Mutating a minibinder against an anaerobic ribonucleoside-triphosphate reductase activating protein

The target, from Suicoccus acidiformans: MIQAINEGVYTDISKEDIRAIREERLNKIIEQSTLSYRWNSIPYMETKVADYKTDNFVDGPGVRNVLYVTYCPFACEECYNESIQDYRNGFDYTDELQALIIADLGKAYIQGLSLLGGEPTLNAKTLLPLVEEVRQVYGETKDIWMWTGYLYETLNALPDTDERKQLLQAVDVVVDGQYIKEYRDEANPPVFRGSSNQRIIDVKQSVATNQVVELTEYYKP

The starting binder: EDELEDEFIKFLLDILRKGTHKHVPDKKLEKLARKLFKELMGEDDENIDWDELVDEFRKIFPGFTRAQARQVLKSLRPAFKEMYEEKKQ

This is the structural model for those sequences.
């Protein structure tokens, strides 16, 4: 099922047919989902998804598709996504949703995938297979950006067997650090960051040099 | 030509509308989409005034830097080429 969808949908179907199929698939996924009351007490339940949006140009460079996961342990004051902080909100992450995400990335104008929402690293068991399939299907032609409230150094200090570290090392760019409202100037908001304390980090270069390498081109006006 | 323009305007509106966190009136988005279509109907990348398109984009989305706006607008050009190629057949 997933394989047939990936092999056929994004290469041979007209643009309008793909959009109609995508919207119907997403609506069906949402209708079939149920809320989970306790994220940590459901060992075989899929990660809950707060939203999946295509053709986004505000959560990372270019035009991107964005997966927003639920559950955020950070109680950030004035966070736009307060409803996301409750892990009971959202719908199931399913094989059908993953197949849709992979197919949607095949559009020529989509630069890549953004992982946001609550805390993506706490959803690593779900997100790692997605990242792996993106690499298997598209190689490095589609980038992957991730936002996390943890610091790069904190995640990178975890054991190599920890899936949170594995997810960090599998993306291309991480924006790290907790949102802090006092570090956000609404008149001049920081590029691709909620607040200016956050860093835009080149993961591959940071791993290769064993130090944090920031993408300073995104800090220029 | 009018039919191609209408299809491309709808495509651009869908993308622009989906990519915002705030509601932006359709009329403002339509104006940008029509200007973008006009510029992209030009011949080569050399003839596209990216600075002017960035200026128009930022009038609607003032929180974007010039670099961010340029990157979004340039991402849309492959979509235009794909759509134009389909109509030639």
């Amino acid at each position: 099922m997933i394989q047939a969808i990936n092999e056929g949908v994004y290469t041979d179907i007209s643009k309008e047919d793909i959009r109609a199929i995508r919207e119907e698939r997403l609506n069906k996924i949402i209708e079939q989902s149920t809320l989970s009351y306790r994220w940590n007490s459901i060992p075989y339940m899929e990660t809950k998804v707060a939203d999946y949006k295509t053709d986004n140009f505000v959560d990372g460079p270019g035009v991107r598709n964005v997966l927003y996961v639920t559950y955020c342990p950070f109680a950030c004051e004035e966070c736009y996504n307060e409803s996301i902080q409750d892990y009971r909100n959202g719908f199931d992450y399913t094989d059908e949703l993953q197949a849709l995400i992979i197919a949607d990335l095949g559009k020529a104008y989509i630069q890549g995938l953004s992982l946001l929402g609550g805390e993506p690293t706490l959803n690593a068991k779900t997100l790692l297979p997605l990242v792996e399939e993106v690499r298997q299907v598209y190689g490095e032609t589609k980038d992957i950006w991730m936002w996390t409230g943890y610091l790069y150094e904190t995640l990178n200090a975890l054991p190599d067997t920890d899936e949170r570290k594995q997810l960090l090392q599998a993306v291309d760019v991480v924006v790290d650090g907790q949102y802090i409202k006092e570090y956000r100037d609404e008149a001049n908001p920081p590029v691709f960051r909620g607040s200016s304390n956050q860093r835009i980090i080149d993961v591959k270069q940071s791993v290769a040099t064993n130090q944090v390498v920031e993408l300073t081109e995104y800090y220029k006006p | 030509e009018d039919e191609l323009e209408d299809e491309f305007i709808k495509f651009l509106l869908d993308i622009l509308r989906k990519g915002t966190h705030k509601h932006v009136p359709d009329k403002k988005l339509e104006k940008l989409a029509r200007k973008l279509f006009k510029e992209l109907m030009g011949e080569d990348d050399e003839n596209i005034d990216w600075d002017e398109l960035v200026d128009e984009f930022r009038k609607i989305f003032p929180g974007f830097t010039r670099a961010q706006a340029r990157q979004v607008l340039k991402s849309l050009r492959p979509a235009f080429k794909e759509m134009y190629e389909e109509k030639k057949q």

Every structure and every effect of a mutation described here is computed, not measured.

1. With A67->K, the binder is predicted to bind more tightly. A67, on helix 4, makes no lasting contact, whereas the lysine reaches target E217 and Y218. Binder Q71 also gains a hydrogen bond to Y218, and binder S75 one to the backbone of target V63. Longer reach and a positive charge near a glutamate may both help. This mutant becomes the reference.

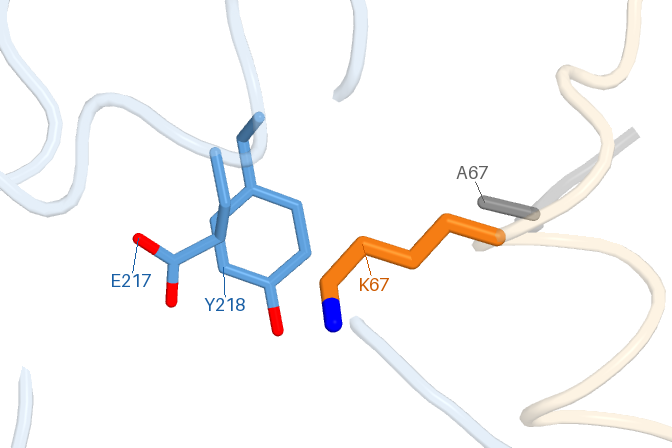
A67->K beside target E217 and Y218, with the old side chain gray, the new one orange and target residues blue. Only one of the repeated predictions is pictured each time, with dashes for its possible hydrogen bonds; only those that persist from model to model count as bonds in the text.

2. The predicted consequence of F11->W is weaker binding. Both rings rest against target Y109 from helix 1, but with tryptophan, binder I15 loses Y109, Q71 loses target P61, and S75 loses its hydrogen bond to V63. The larger ring probably unsettles its neighbors, and F11 stays.

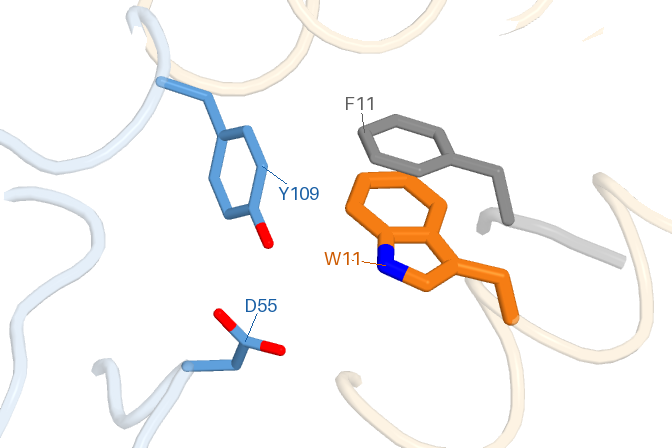
F11->W with target D55 and Y109.

3. Once H21->Q + Q68->L + P78->L are made, the binder is expected to grip more tightly. On helix 4, L68 keeps target V191 and F192 and adds Y218, a hydrophobic patch that plausibly suits leucine better than glutamine. L78 meets target Y109 instead of A108, and removing proline may steady the helix. Loop residue 21 leaves target V58 and only grazes R184 and P189. Binder K18 trades its salt bridge with target D55 for a hydrogen bond to the T54 backbone. No mutation can take sole credit, and all three enter the reference.

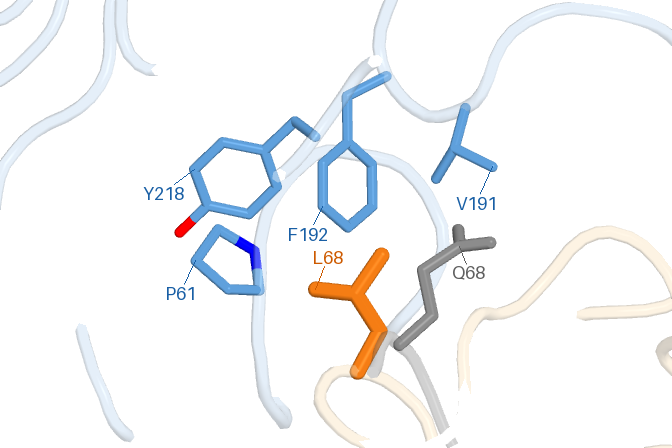
Q68->L with target P61, V191, F192 and Y218.

4. L68->Y comes with a predicted loss of affinity. Tyrosine keeps target Y218 but gives up V191 and F192, suggesting that the long, rigid side chain fits this patch less well. The reference keeps leucine.

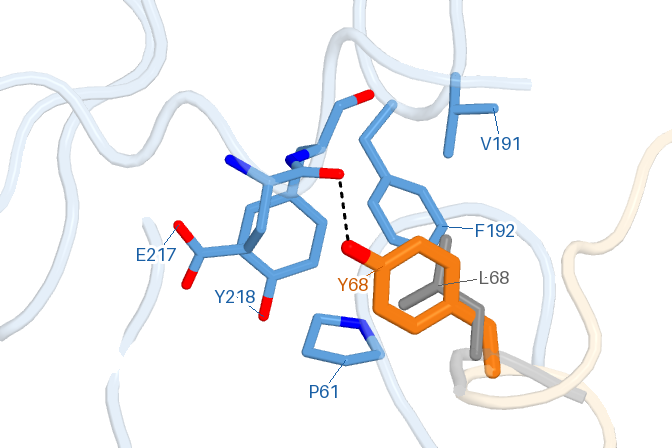
L68->Y with target P61, V191, F192, E217 and Y218.

5. Between the reference and the F57->W + F64->Y + L68->F mutant, the reference is the better predicted binder. W57, on helix 3, still touches the target's own F57. Loop residue Y64 adds a hydrogen bond to that target residue's backbone and reaches V191 and F192, while F68 adds target P61. These added contacts do not explain the loss, though enlarging three side chains together may cause crowding.

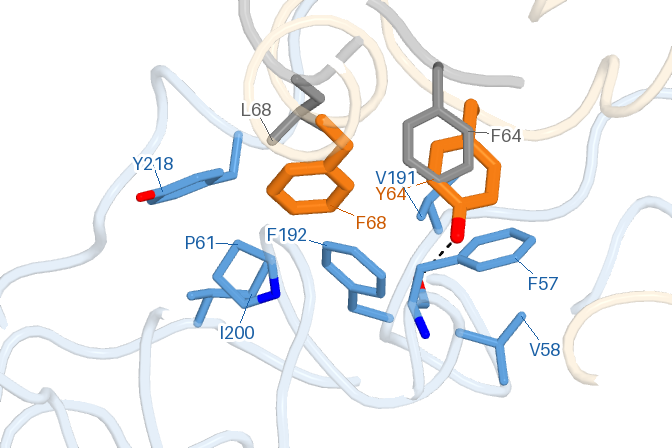
L68->F and F64->Y with target F57, V58, P61, V191, F192 and Y218.

6. With S75->T, binding is predicted to be looser. Threonine, on helix 4, keeps target V63 and adds Y109, but binder V72 loses target G62. The extra methyl group may hold the helix away from this target loop. Serine stays.

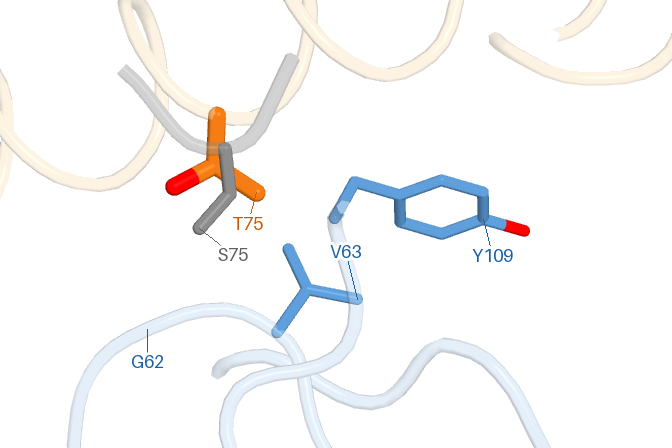
S75->T with target G62, V63 and Y109.

7. The modelled consequence of K18->I + F57->I + L68->Y is much weaker binding, in a shifted pose. I18, on helix 1, loses the hydrogen bond to target T54, and I57 only brushes target F57. Y68 leaves target V191 and Y218, keeping F192 and reaching P61 and the G62 backbone. Tyrosine is already unfavorable alone, and losing a polar anchor and an aromatic contact may compound that. None is kept.

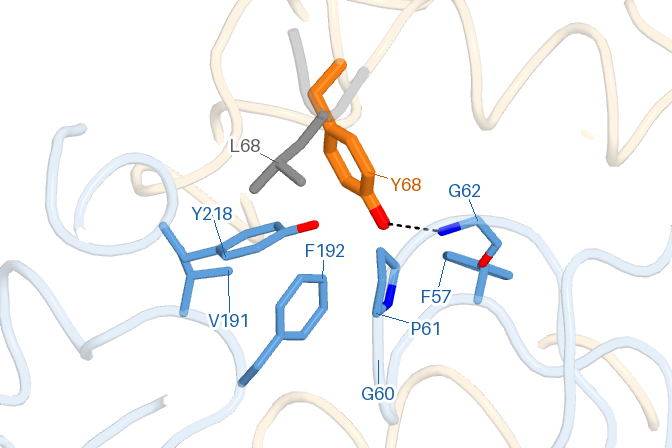
L68->Y with target F57, P61, G62, V191, F192 and Y218.

8. Once F57->E + S75->N + L78->F are made, the binder is expected to grip far more loosely, and its pose moves. E57 abandons target F57, as does binder F64, and F78 swaps target Y109 for Q111. N75 hydrogen-bonds to the target backbone at F57, G60 and G62, evidently without making up the difference. A charge in an aromatic cluster is a likely culprit, though it is not tested alone. The reference stands.

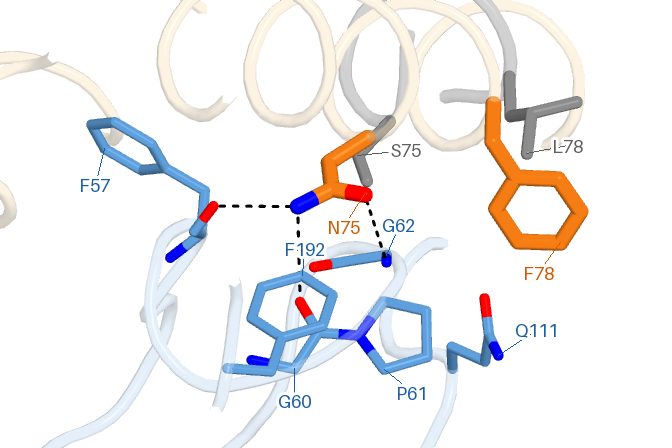
S75->N and L78->F with target F57, G60, P61, G62 and Q111, the old binder laid onto the new pose.

9. L16->M + T65->P + L78->I brings little predicted change in affinity. M16, like the leucine, just skims target F57 from helix 1. Loop residue 65 exchanges target P221 for V191, and I78 keeps Y109 while adding A108. Similar hydrophobic contacts seem to replace the old ones, and the reference is unchanged.

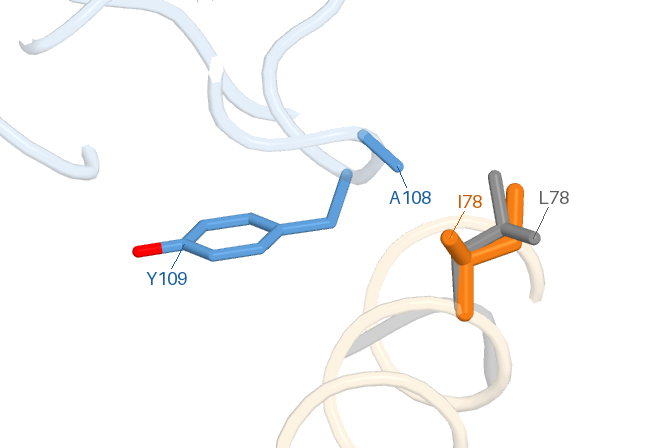
L78->I with target A108 and Y109.

10. Between the reference and the I15->M + T20->S + G42->K mutant, the mutant is the better predicted binder. M15, on helix 1, touches target D55 and F57 just as isoleucine does, while binder F11 gains D55 and L16 settles against target F57. Positions 20, on helix 1, and 42, in a loop, make no lasting contact before or after. Flexible methionine may let the helix seat better, but its contribution is not isolated. All three are carried forward.

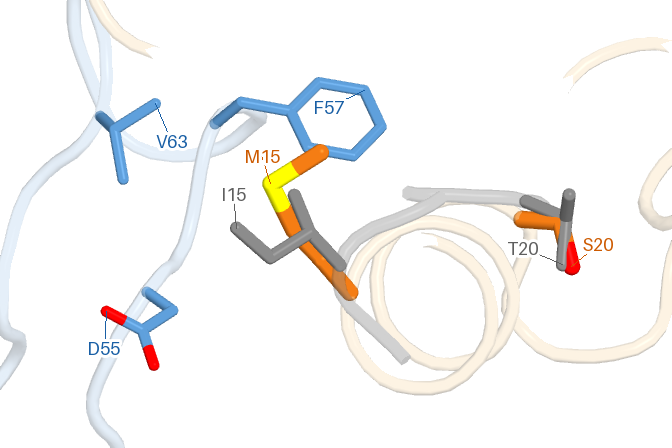
I15->M and T20->S with target D55, F57 and V63.

11. With K31->D + S75->G + Y84->K, predicted binding is much like that of the reference. Position 31, on helix 2, and position 84, on helix 4, stay clear of the target. Glycine reduces serine's contacts with target V63 and Y109 to a light touch, apparently at little cost. None is adopted.

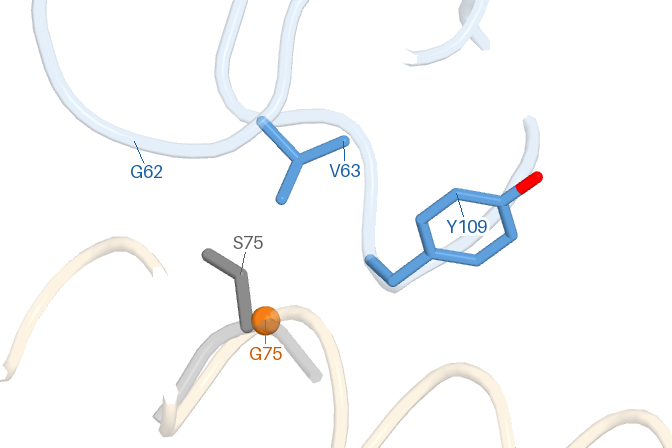
S75->G with target G62, V63 and Y109.

12. The predicted consequence of K67->H + L78->M + A79->L is weaker binding. K67 no longer holds a persistent contact in the current reference, and histidine makes none either. M78 keeps target Y109 and adds A108, and L79 meets Y109 as alanine does. The contacts leave the loss unexplained, although leucine may be too large at 79. The reference stands.

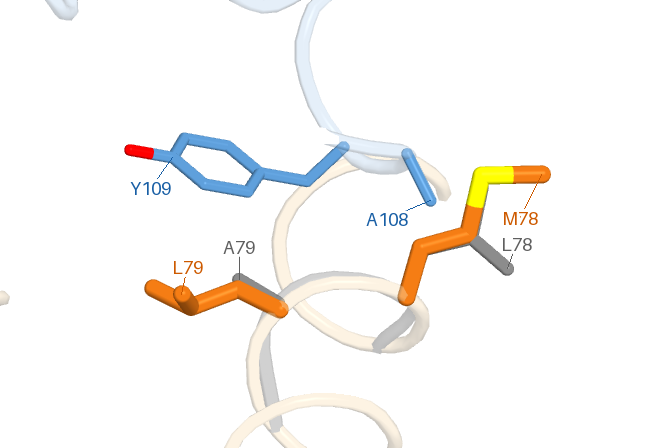
L78->M and A79->L with target A108 and Y109, the old binder laid onto the new pose.

13. Once S75->G is made alone, the binder is expected to grip about as tightly as the reference. Contact with target V63 and Y109 again fades, so the serine side chain seems dispensable. Given the result with threonine, smallness may matter more than a hydroxyl here. With no gain, serine stays.

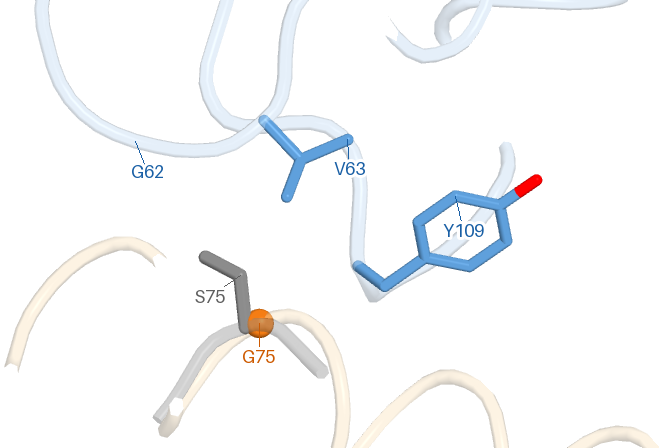
S75->G alone, with target G62, V63 and Y109.

14. K10->A + K22->R + S75->G leaves predicted affinity about the same. Neither position 10, on helix 1, nor loop position 22 engages the target with either side chain, and G75 again only grazes target V63 and Y109. The reference is retained.

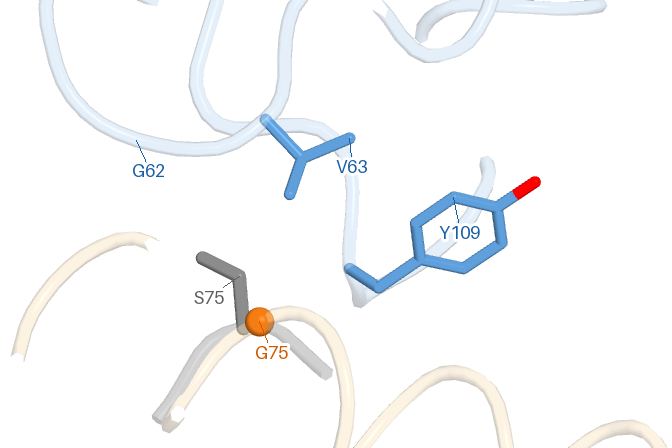
S75->G in this triple mutant, with target G62, V63 and Y109.

15. Between the reference and the F64->W + L68->E + A79->G mutant, the reference is by far the better predicted binder. W64 keeps target F57 and spreads onto V58, V191 and F192. E68 still meets target F192 and Y218 but brings a charge to a hydrophobic patch. G79 nearly loses target Y109 and may loosen helix 4. Any of these could contribute, and none is kept.

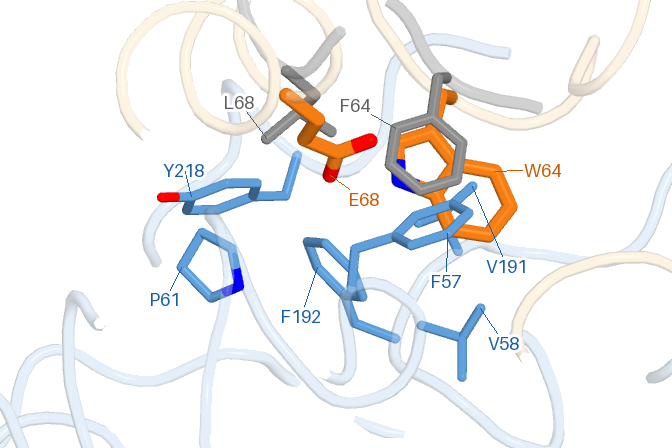
L68->E and F64->W with target F57, V58, V191, F192 and Y218.

The best design is the mutant from trial 10, carrying I15->M + T20->S + H21->Q + G42->K + A67->K + Q68->L + P78->L. It is predicted to bind far better than the start, with a confidently modelled interface.

Its sequence: EDELEDEFIKFLLDMLRKGSQKHVPDKKLEKLARKLFKELMKEDDENIDWDELVDEFRKIFPGFTRKLARQVLKSLRLAFKEMYEEKKQ

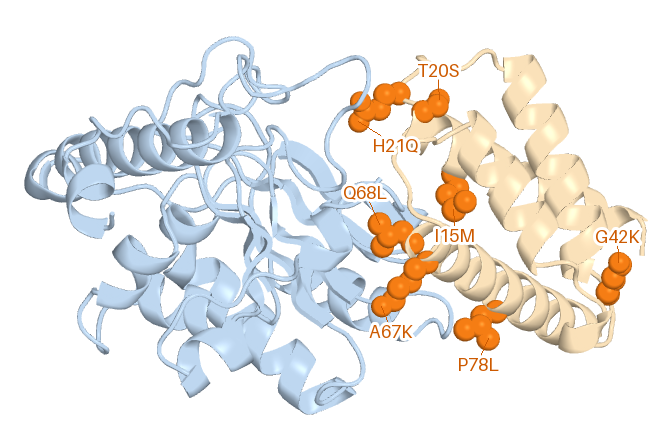
The final complex, with the target pale blue, the binder pale orange and side chains that differ from the start as orange spheres.

The predictions favor a largely hydrophobic interface built around the target's aromatic residues. Target F57 is surrounded by binder M15, L16, F57, F61, F64 and V72. Target Y109 is covered by binder F11, S75, L78 and A79, with phenylalanine preferred to tryptophan at 11 and isoleucine apparently tolerated at 78. Target F192 and Y218 suit a medium aliphatic side chain, leucine, at binder position 68. Position 75 does best with serine or glycine. Binder K18 supplies a hydrogen bond to the target T54 backbone, and lysine is favored over alanine at 67, although its contacts do not persist.

The predictions argue against tryptophan at 11, tyrosine at 68 and threonine at 75, each tested alone. Less certainly, because they appear only in combinations, they also discourage negative charge at 57 or 68, replacing the phenylalanines at 57 and 64, and changing the size of A79.